Biochemist: The target is Lambda recombination protein, from a viral metagenome, possibly just one domain of it: MASYPLLKDIDIINNKFMYDIDTIEWNIQNACLSLRVLLRNQRLTPYICAKYVVFGGRNGQYADCCEDSWISVGEVLNYQSHITMEDMIEARKIVKEEYEREEKERKKMVEEEAWV

The starting minibinder is: GPFRMFEEFLRAMKKLEVPAEDALELTANVRHYFVRQQAARRAAGTISPEEEREFERLIRAHDELMAELRRLRDAGIRDPSAVLDEFLRRLEGQ

Predicted structure:
């Protein structure tokens, strides 16, 4: 069983510790963290930003409020100095391709289950 | 300068062959950043008249790009290259 610390916004804001990306991703999925707090205080990857932060994820599912659903690529570039515009556009393309494949597999599985 | 991000954005979308409908979504997303930056600087009282005009020009450039990309999407044209090249030329002429 993966053993990830459950993080709160205050842990991120007050802590100079840089968590590994697997811990961050787990907490995005399982904890109640502000995406803007993560963006300002942790080192992220273009992929994680494209998947979870920009646009609040696939359908806004990781956004923590209406205004936060508008986290922009510009904000990523402002706080993540190691990430370029090209990195973000490429990562967005990869994430959209993943979503398309997952949707195709989901529809295929639904069709197969309906046959029974 | 403030148009450097816009130029990098245009070049990246062209290089990565981003289709028009995705380019439209991305342009709206980047536009939102500048709208928020302008609003934050106004609220903080740290914006000069020159900076106001520059934000206005930048936001208008994004609006114009979005209008052209929307036209392509509505016409079923996926390749935005001609539109992106036009906006890159406008930046070079500044």

Structural biologist: Every structure and binding outcome here is computed, and none is measured.

Biochemist: The first mutant changes the binder's Glu8 to Tyr, Met13 to Asp and Asn29 to Gly. What do those residues touch?

Structural biologist: In helix 1, Glu8 and Met13 graze target Met85 and Ile89, respectively. Asn29, in helix 2, lies against target Phe55 and Ser72 and hydrogen-bonds to the backbone of Ile71 and Val73. Predicted binding is far weaker, with no reliable pose. Glycine cannot make those side-chain bonds, though any of the substitutions could contribute.

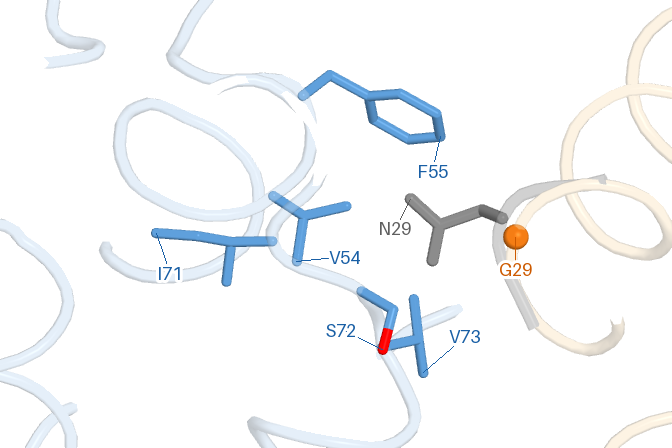
Binder Asn29 to Gly beside target Phe55, Ile71, Ser72 and Val73, with the old side chain gray, the new orange and the target blue. Throughout, dashed lines are the polar contacts of just the one model drawn; some don't hold up in repeat predictions, and the text doesn't count them.

Biochemist: What about Met5 to Leu, Glu25 to Ile and Arg36 to Lys?

Structural biologist: Met5 contacts target Gly74 and Met85, Glu25 touches target Phe55 and pairs with Arg92 and Lys96, and binder Arg36 sits near the target's own Arg36. This mutant scores far below the parent sequence and has no dependable placement. Isoleucine cannot form salt bridges, which may be part of the cost.

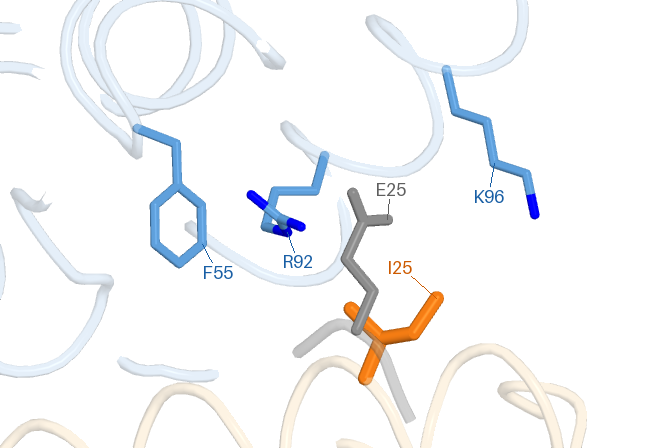
Binder Glu25 to Ile near target Phe55, Arg92 and Lys96.

Biochemist: And Glu8 to Ala with Phe9 to Leu?

Structural biologist: Glu8 brushes target Met85, while Phe9 rests on Met85 and Ile89. Predicted binding is stronger, so this becomes the parent sequence. Ala8 still brushes Met85, and Leu9 keeps only Met85. Binder Ala12 gains that methionine as Met5 leaves it. Smaller side chains may let helix 1 settle better, but neither substitution is isolated.

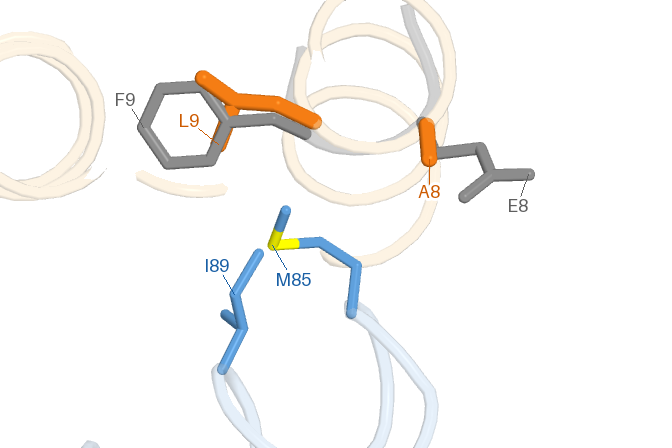
Binder Phe9 to Leu and Glu8 to Ala beside target Met85 and Ile89.

Biochemist: How does that parent take Tyr33 to Met and Arg36 to Glu?

Structural biologist: Both are in helix 2. Tyr33 covers target Gly74 and Glu75. Binder Arg36, still near target Arg36, now forms salt bridges with target Asp68 and Glu75. The predicted loss is large, and no clear pose emerges. Glycine leaves a flat surface that may suit a ring better than a flexible chain.

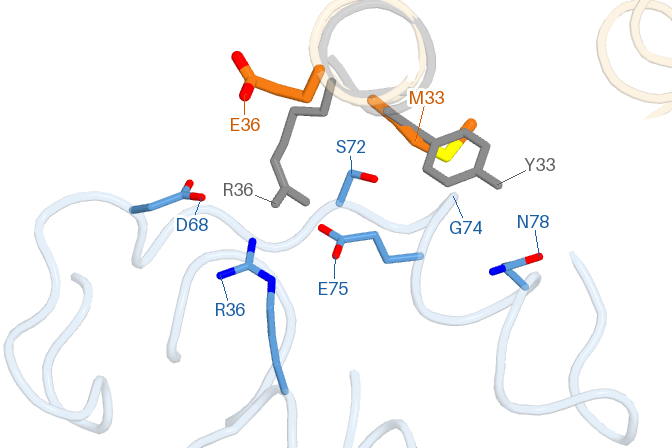
Binder Tyr33 to Met and Arg36 to Glu near target Arg36, Asp68, Gly74 and Glu75.

Biochemist: Next, Leu9 to Val and Glu25 to Ala?

Structural biologist: Leu9 sits on target Met85, and Glu25 pairs with target Arg92. The combination is predicted to be strongly deleterious, leaving the docking uncertain. Alanine removes the charge, and valine is a poorer helix former than leucine; either might matter.

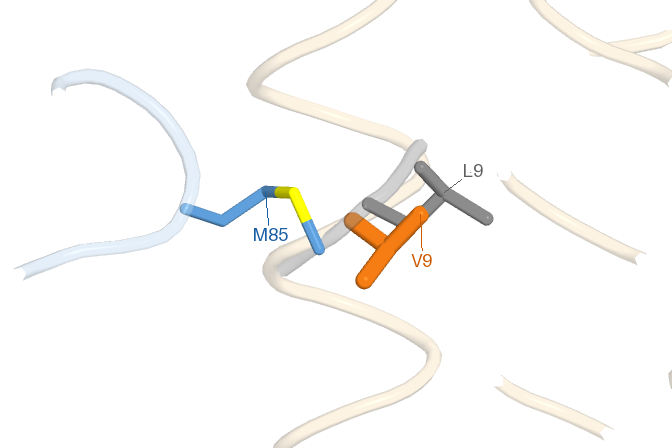
Binder Leu9 to Val beside target Met85.

Biochemist: What happens with Ala8 to Ser and Tyr33 to Asn?

Structural biologist: Ala8 hardly reaches target Met85, whereas Tyr33 lies across target Gly74 and Glu75. Predicted binding is much weaker, without a trustworthy pose. Given how little Ala8 touches, I suspect the missing ring.

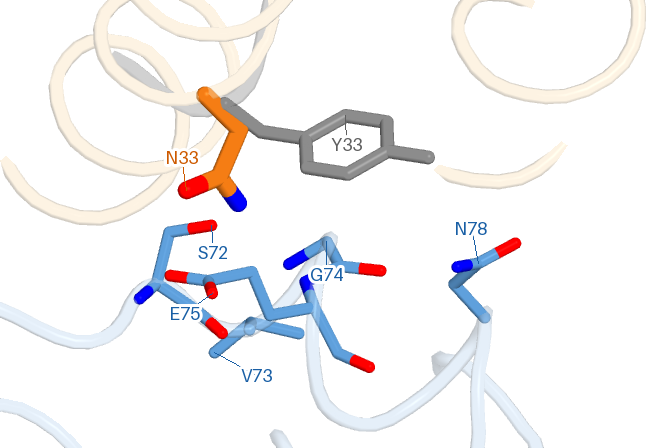
Binder Tyr33 to Asn near target Gly74 and Glu75.

Biochemist: Suppose helix 1 takes Ala8 to Glu, Ala12 to Val and Lys15 to Arg?

Structural biologist: Ala8 skims target Met85, Ala12 nestles against Met85 and Glu86, and Lys15 both lies against Glu86 and pairs with its charge. The mutant scores below the parent. Glu8 now presses on Met85, Val12 adds target Ile89, and Arg15 keeps only the salt bridge. Binder Met5 loses target Leu77, so the added bulk may nudge the helix away.

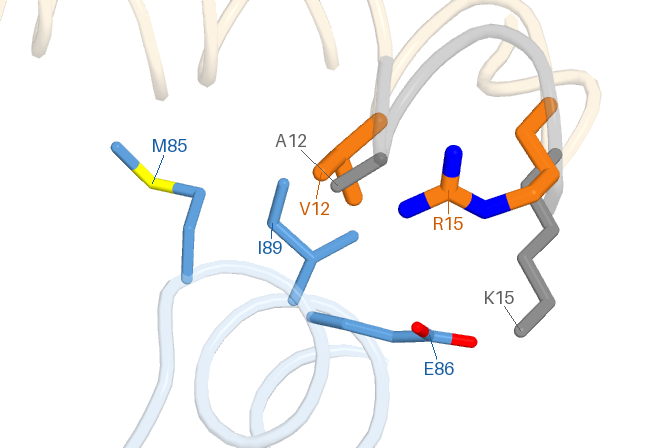
Binder Ala12 to Val and Lys15 to Arg beside target Met85, Glu86 and Ile89.

Biochemist: And Met5 to Ile, Tyr33 to Arg and Arg36 to Leu?

Structural biologist: Met5 touches target Gly74 and Leu77, Tyr33 covers target Gly74 and Glu75, and binder Arg36 pairs with target Asp68 and Glu75. There is a large predicted loss and no settled pose. Arginine could in principle pair with Glu75, but apparently cannot replace the ring in this combination.

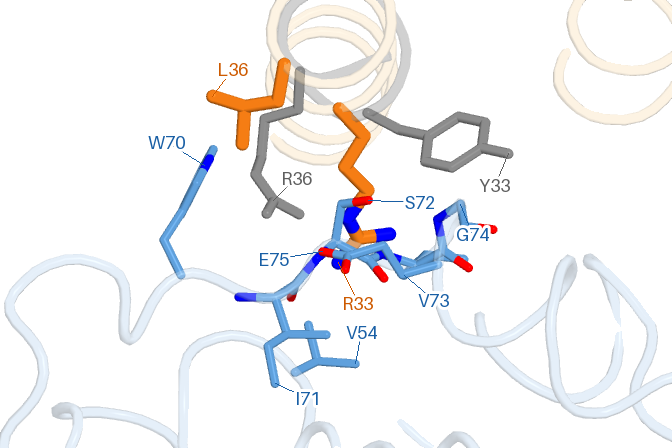
Binder Tyr33 to Arg and Arg36 to Leu near target Trp70, Ser72, Gly74 and Glu75.

Biochemist: What of Asn29 to Met with Tyr33 to Gln?

Structural biologist: Asn29 contacts target Ser72 and bonds to the Val73 backbone, a helical turn from Tyr33 on target Gly74 and Glu75. This scores far below the parent, and the binder shifts. Met29 meets target Arg92, while Gln33 moves onto target Phe55, Ser72 and Val73, taking over the backbone bond. Binder Lys15 and Asp22 lose their salt bridges, and His32 trades target Trp70 for Phe55. The original pair probably helps hold helix 2 in register.

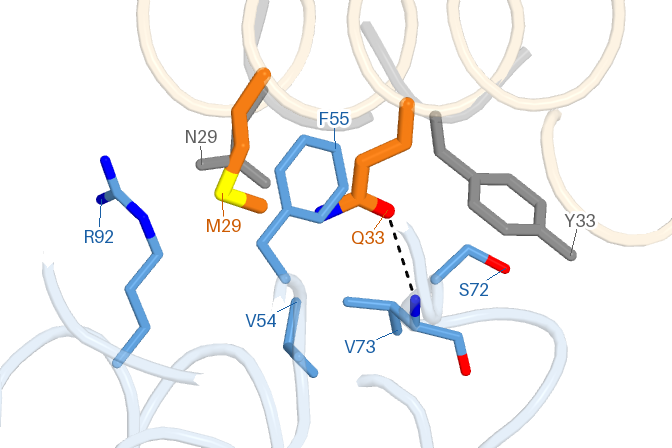
Binder Tyr33 to Gln and Asn29 to Met near target Phe55, Ser72, Val73 and Arg92.

Biochemist: How about Ala8 to Val, Lys15 to His and Tyr33 to Val?

Structural biologist: Their target partners are, respectively, Met85 (only lightly), Glu86, and Gly74 with Glu75. The set is predicted to be highly deleterious, with no convincing pose. Mostly neutral histidine is a poor partner for glutamate, and valine probably covers too little of tyrosine's patch.

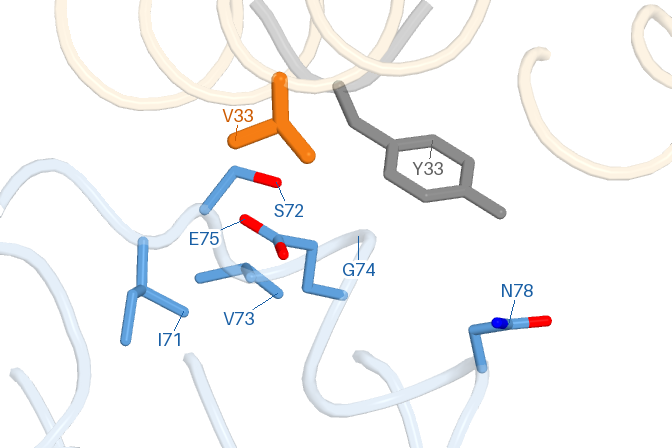
Binder Tyr33 to Val near target Gly74 and Glu75.

Biochemist: Then Leu26 to Asn, Tyr33 to Trp and Arg36 to His?

Structural biologist: Leu26 leans on target Ile89 and Arg92, Tyr33 on target Gly74 and Glu75, and binder Arg36 pairs with target Asp68 and Glu75. Together they are predicted to be neutral, and the parent stays. Trp33 keeps tyrosine's contacts and adds target Asn78, supporting the case for a ring. Asn26 retains Ile89 and hydrogen-bonds to Arg92, which binder Glu25 releases. His36 has no lasting contact, and helix 1 gains packing on target Met85 and Ile89. Gains and losses may cancel.

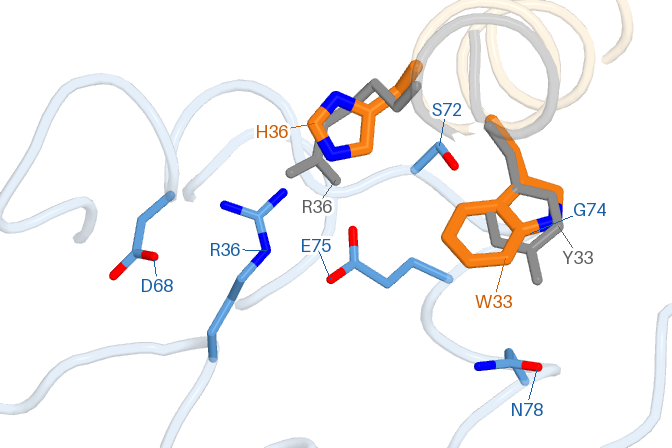
Binder Tyr33 to Trp and Arg36 to His near target Asp68, Gly74, Glu75 and Asn78.

Biochemist: What do Leu9 to Met and Ala12 to Val do?

Structural biologist: Both original residues contact target Met85, and Ala12 also meets Glu86. Predicted binding is far weaker, and the placement is unresolved. Both mutants with Val12 fall below the parent, hinting at limited room, although it never appears alone.

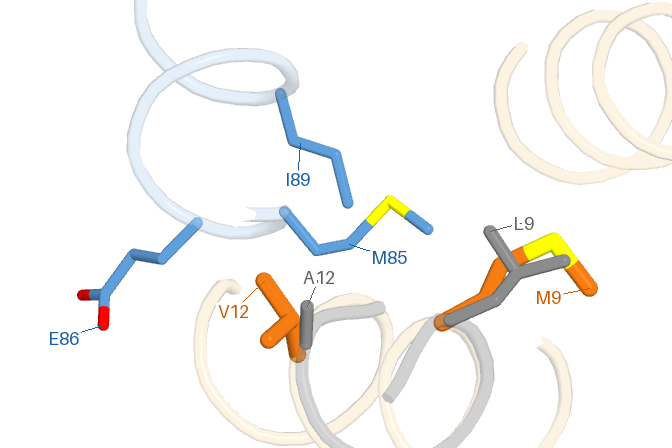
Binder Ala12 to Val and Leu9 to Met beside target Met85, Glu86 and Ile89.

Biochemist: And Asn29 to Asp, Arg36 to Glu and Ala40 to Gln, all in helix 2?

Structural biologist: Asn29 engages target Ser72 and the Val73 backbone. Binder Arg36 pairs with target Asp68 and Glu75 close to target Arg36, and Ala40 has no stable partner. The result is a predicted gain, and all three substitutions enter the parent sequence. Asp29 keeps asparagine's contacts and adds hydrogen bonds to target Trp70 and Ser72, while Glu36 and Gln40 make no persistent contact. That network is the likeliest reason, though relieving repulsion between the arginines may help. It also suggests that Met33, more than Glu36, explains their earlier joint loss.

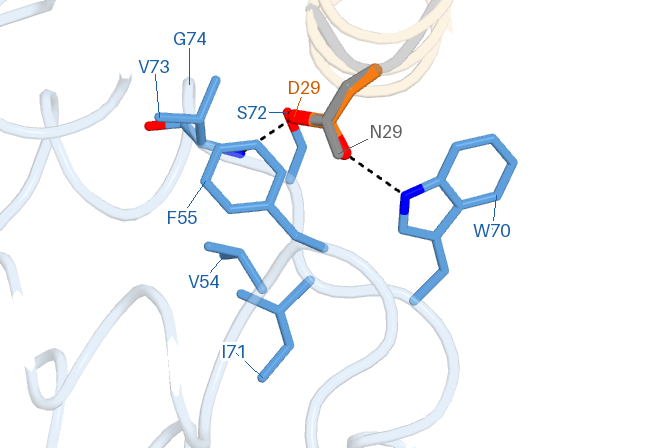
Binder Asn29 to Asp beside target Trp70, Ser72 and Val73.

Biochemist: From there, Ala12 to Lys and Lys15 to Gln?

Structural biologist: Ala12 fits against target Met85 and Glu86, and Lys15 forms a salt bridge with Glu86. This mutant scores far below the new parent and lacks a credible pose. Lysine may crowd position 12, while glutamine gives up the charge pair.

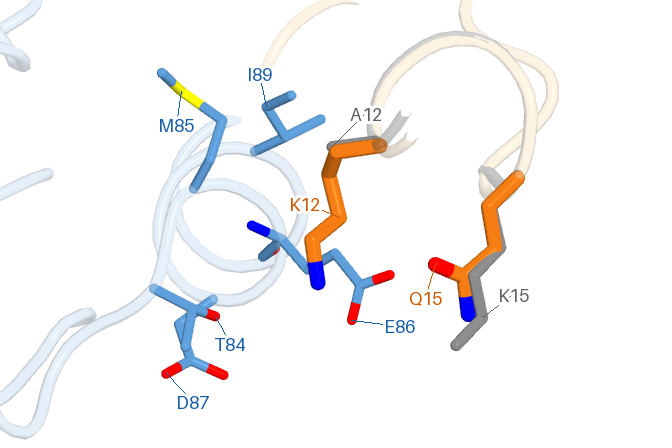
Binder Ala12 to Lys and Lys15 to Gln near target Met85, Glu86 and Ile89.

Biochemist: What about Leu9 to Ala, Asp22 to Glu and Glu25 to Pro?

Structural biologist: Leu9 contacts target Met85, Asp22 pairs with target Arg92 and Lys96, and Glu25 with Arg92. Predicted binding is weaker. Ala9 still touches Met85, but Glu22 only grazes Lys96 and Pro25 has no regular partner. Binder Leu26 loses target Phe55 and Arg92; Asp29 picks up both but drops a backbone bond to target Ser72. Lost salt bridges and proline's strain on the helix are plausible causes. The contacts don't explain why this fares better than Val9 with Ala25.

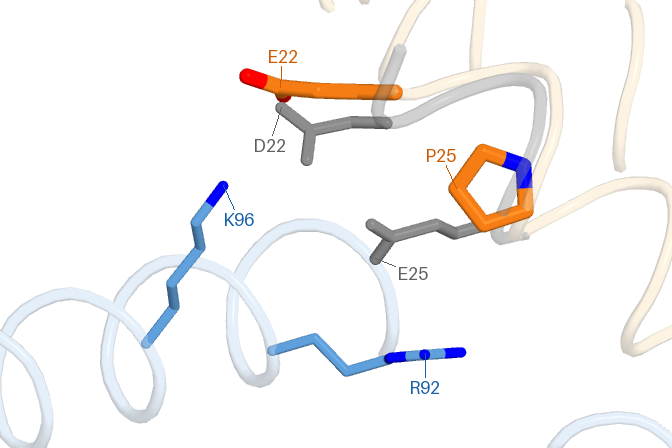
Binder Asp22 to Glu and Glu25 to Pro near target Arg92 and Lys96.

Biochemist: And Leu26 to Ala with Ala28 to Ser?

Structural biologist: Leu26 fills the space among target Phe55, Ile89 and Arg92, and Ala28 brushes target Trp70. The pair is predicted to be deleterious. Ala26 scarcely reaches Ile89 and Arg92, and Ser28 has no consistent contact. Binder Asp22 and Glu25 lose Arg92, which pairs with Asp29 instead. Despite extra helix 1 packing on target Met85, the emptied space probably costs more.

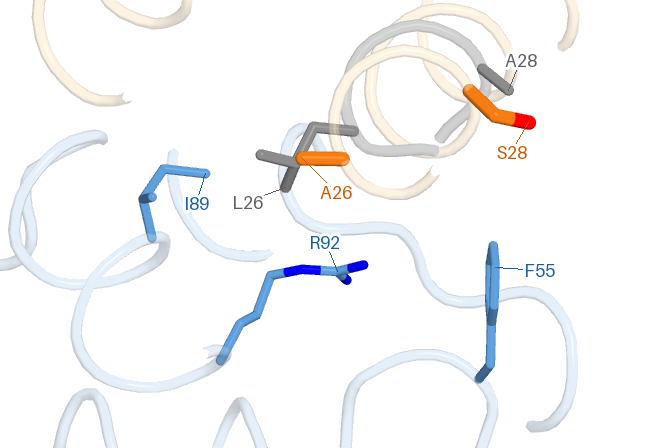
Binder Leu26 to Ala and Ala28 to Ser, with target Phe55, Ile89 and Arg92.

Biochemist: How do Met13 to Trp, Asp22 to Tyr and Val30 to Trp fare?

Structural biologist: Met13 just reaches target Ile89, Asp22 pairs with target Arg92 and Lys96, and Val30 skims target Ser72, Val73 and Met85. The predicted loss is large, with no reliable docking. Tyrosine removes the charge, and the tryptophans may not fit.

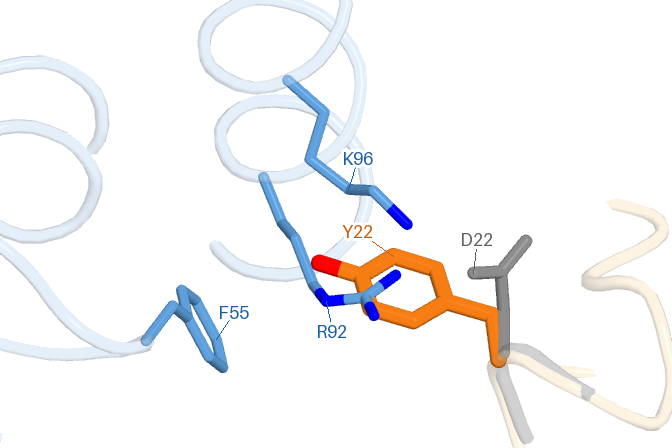
Binder Asp22 to Tyr near target Phe55, Arg92 and Lys96.

Biochemist: What about Asp22 to Lys, Asp29 to Ser and Tyr33 to Leu?

Structural biologist: Asp22 faces target Arg92 and Lys96, Asp29 bonds to target Trp70, Ser72 and Val73, and Tyr33 covers target Gly74 and Glu75. Predicted binding is much weaker, and no pose stands out. Lysine probably repels the basic pair, serine may fall short of the network, and leucine lacks a ring.

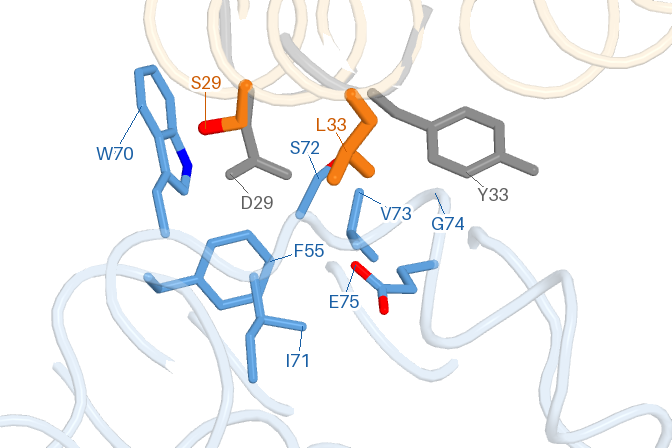
Binder Asp29 to Ser and Tyr33 to Leu near target Trp70, Ser72, Val73, Gly74 and Glu75.

Biochemist: And Glu25 to Gly, Leu26 to Met and His32 to Asn?

Structural biologist: Glu25 pairs with target Arg92, Leu26 contacts target Phe55, Ile89 and Arg92, and His32 rests on target Trp70. The mutant scores far below the parent, its position undetermined. Glycine may loosen helix 2 besides removing a charge, and asparagine offers Trp70 no ring.

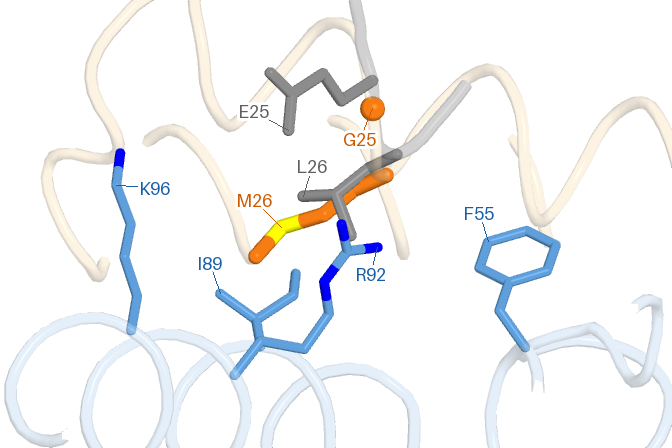
Binder Leu26 to Met and Glu25 to Gly near target Phe55, Ile89, Arg92 and Lys96.

Biochemist: Which design comes out best overall?

Structural biologist: The one carrying Glu8 to Ala, Phe9 to Leu, Asn29 to Asp, Arg36 to Glu and Ala40 to Gln. It scores far above the start, with a confidently predicted interface: GPFRMFEALLRAMKKLEVPAEDALELTADVRHYFVEQQAQRRAAGTISPEEEREFERLIRAHDELMAELRRLRDAGIRDPSAVLDEFLRRLEGQ

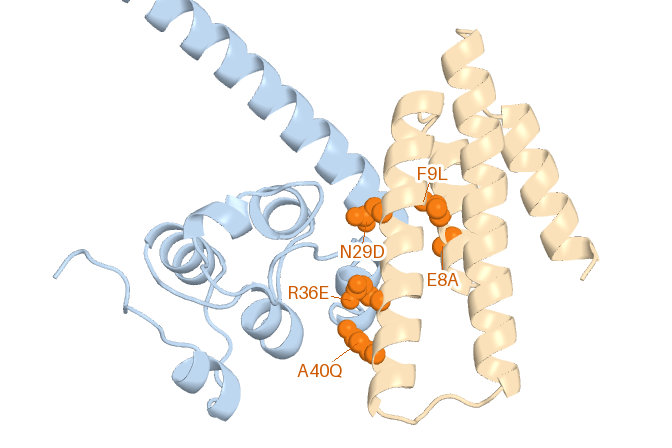
The final complex, with the target pale blue, the binder pale orange and side chains that differ from the start as orange spheres.

Biochemist: So what does this target want from a binder?

Structural biologist: On binder helix 1, the predictions favor Met5 against target Gly74 and Leu77, Leu9 and a small Ala12 against Met85, Lys15 paired with Glu86, and Leu16, never varied, over Ile89 and Glu90.

On helix 2, they favor acidic Asp22 and Glu25 facing the target's Arg92 and Lys96 patch, and Leu26 against target Phe55 and Ile89, though asparagine is tolerated there in one combination. Asp29 supplies hydrogen bonds to target Trp70, Ser72 and Val73, His32 rests on Trp70, and position 33 appears to need a large aromatic, tyrosine or tryptophan, over Gly74 and Glu75. The salt bridges of binder Arg36 look dispensable.

Because substitutions always come in groups, these preferences are inferences. The predictions argue against added bulk at binder position 12, losing the charges at 15, 22 or 25, shrinking 26 to alanine, giving up the hydrogen bonds at 29 and, most consistently, removing the ring at 33.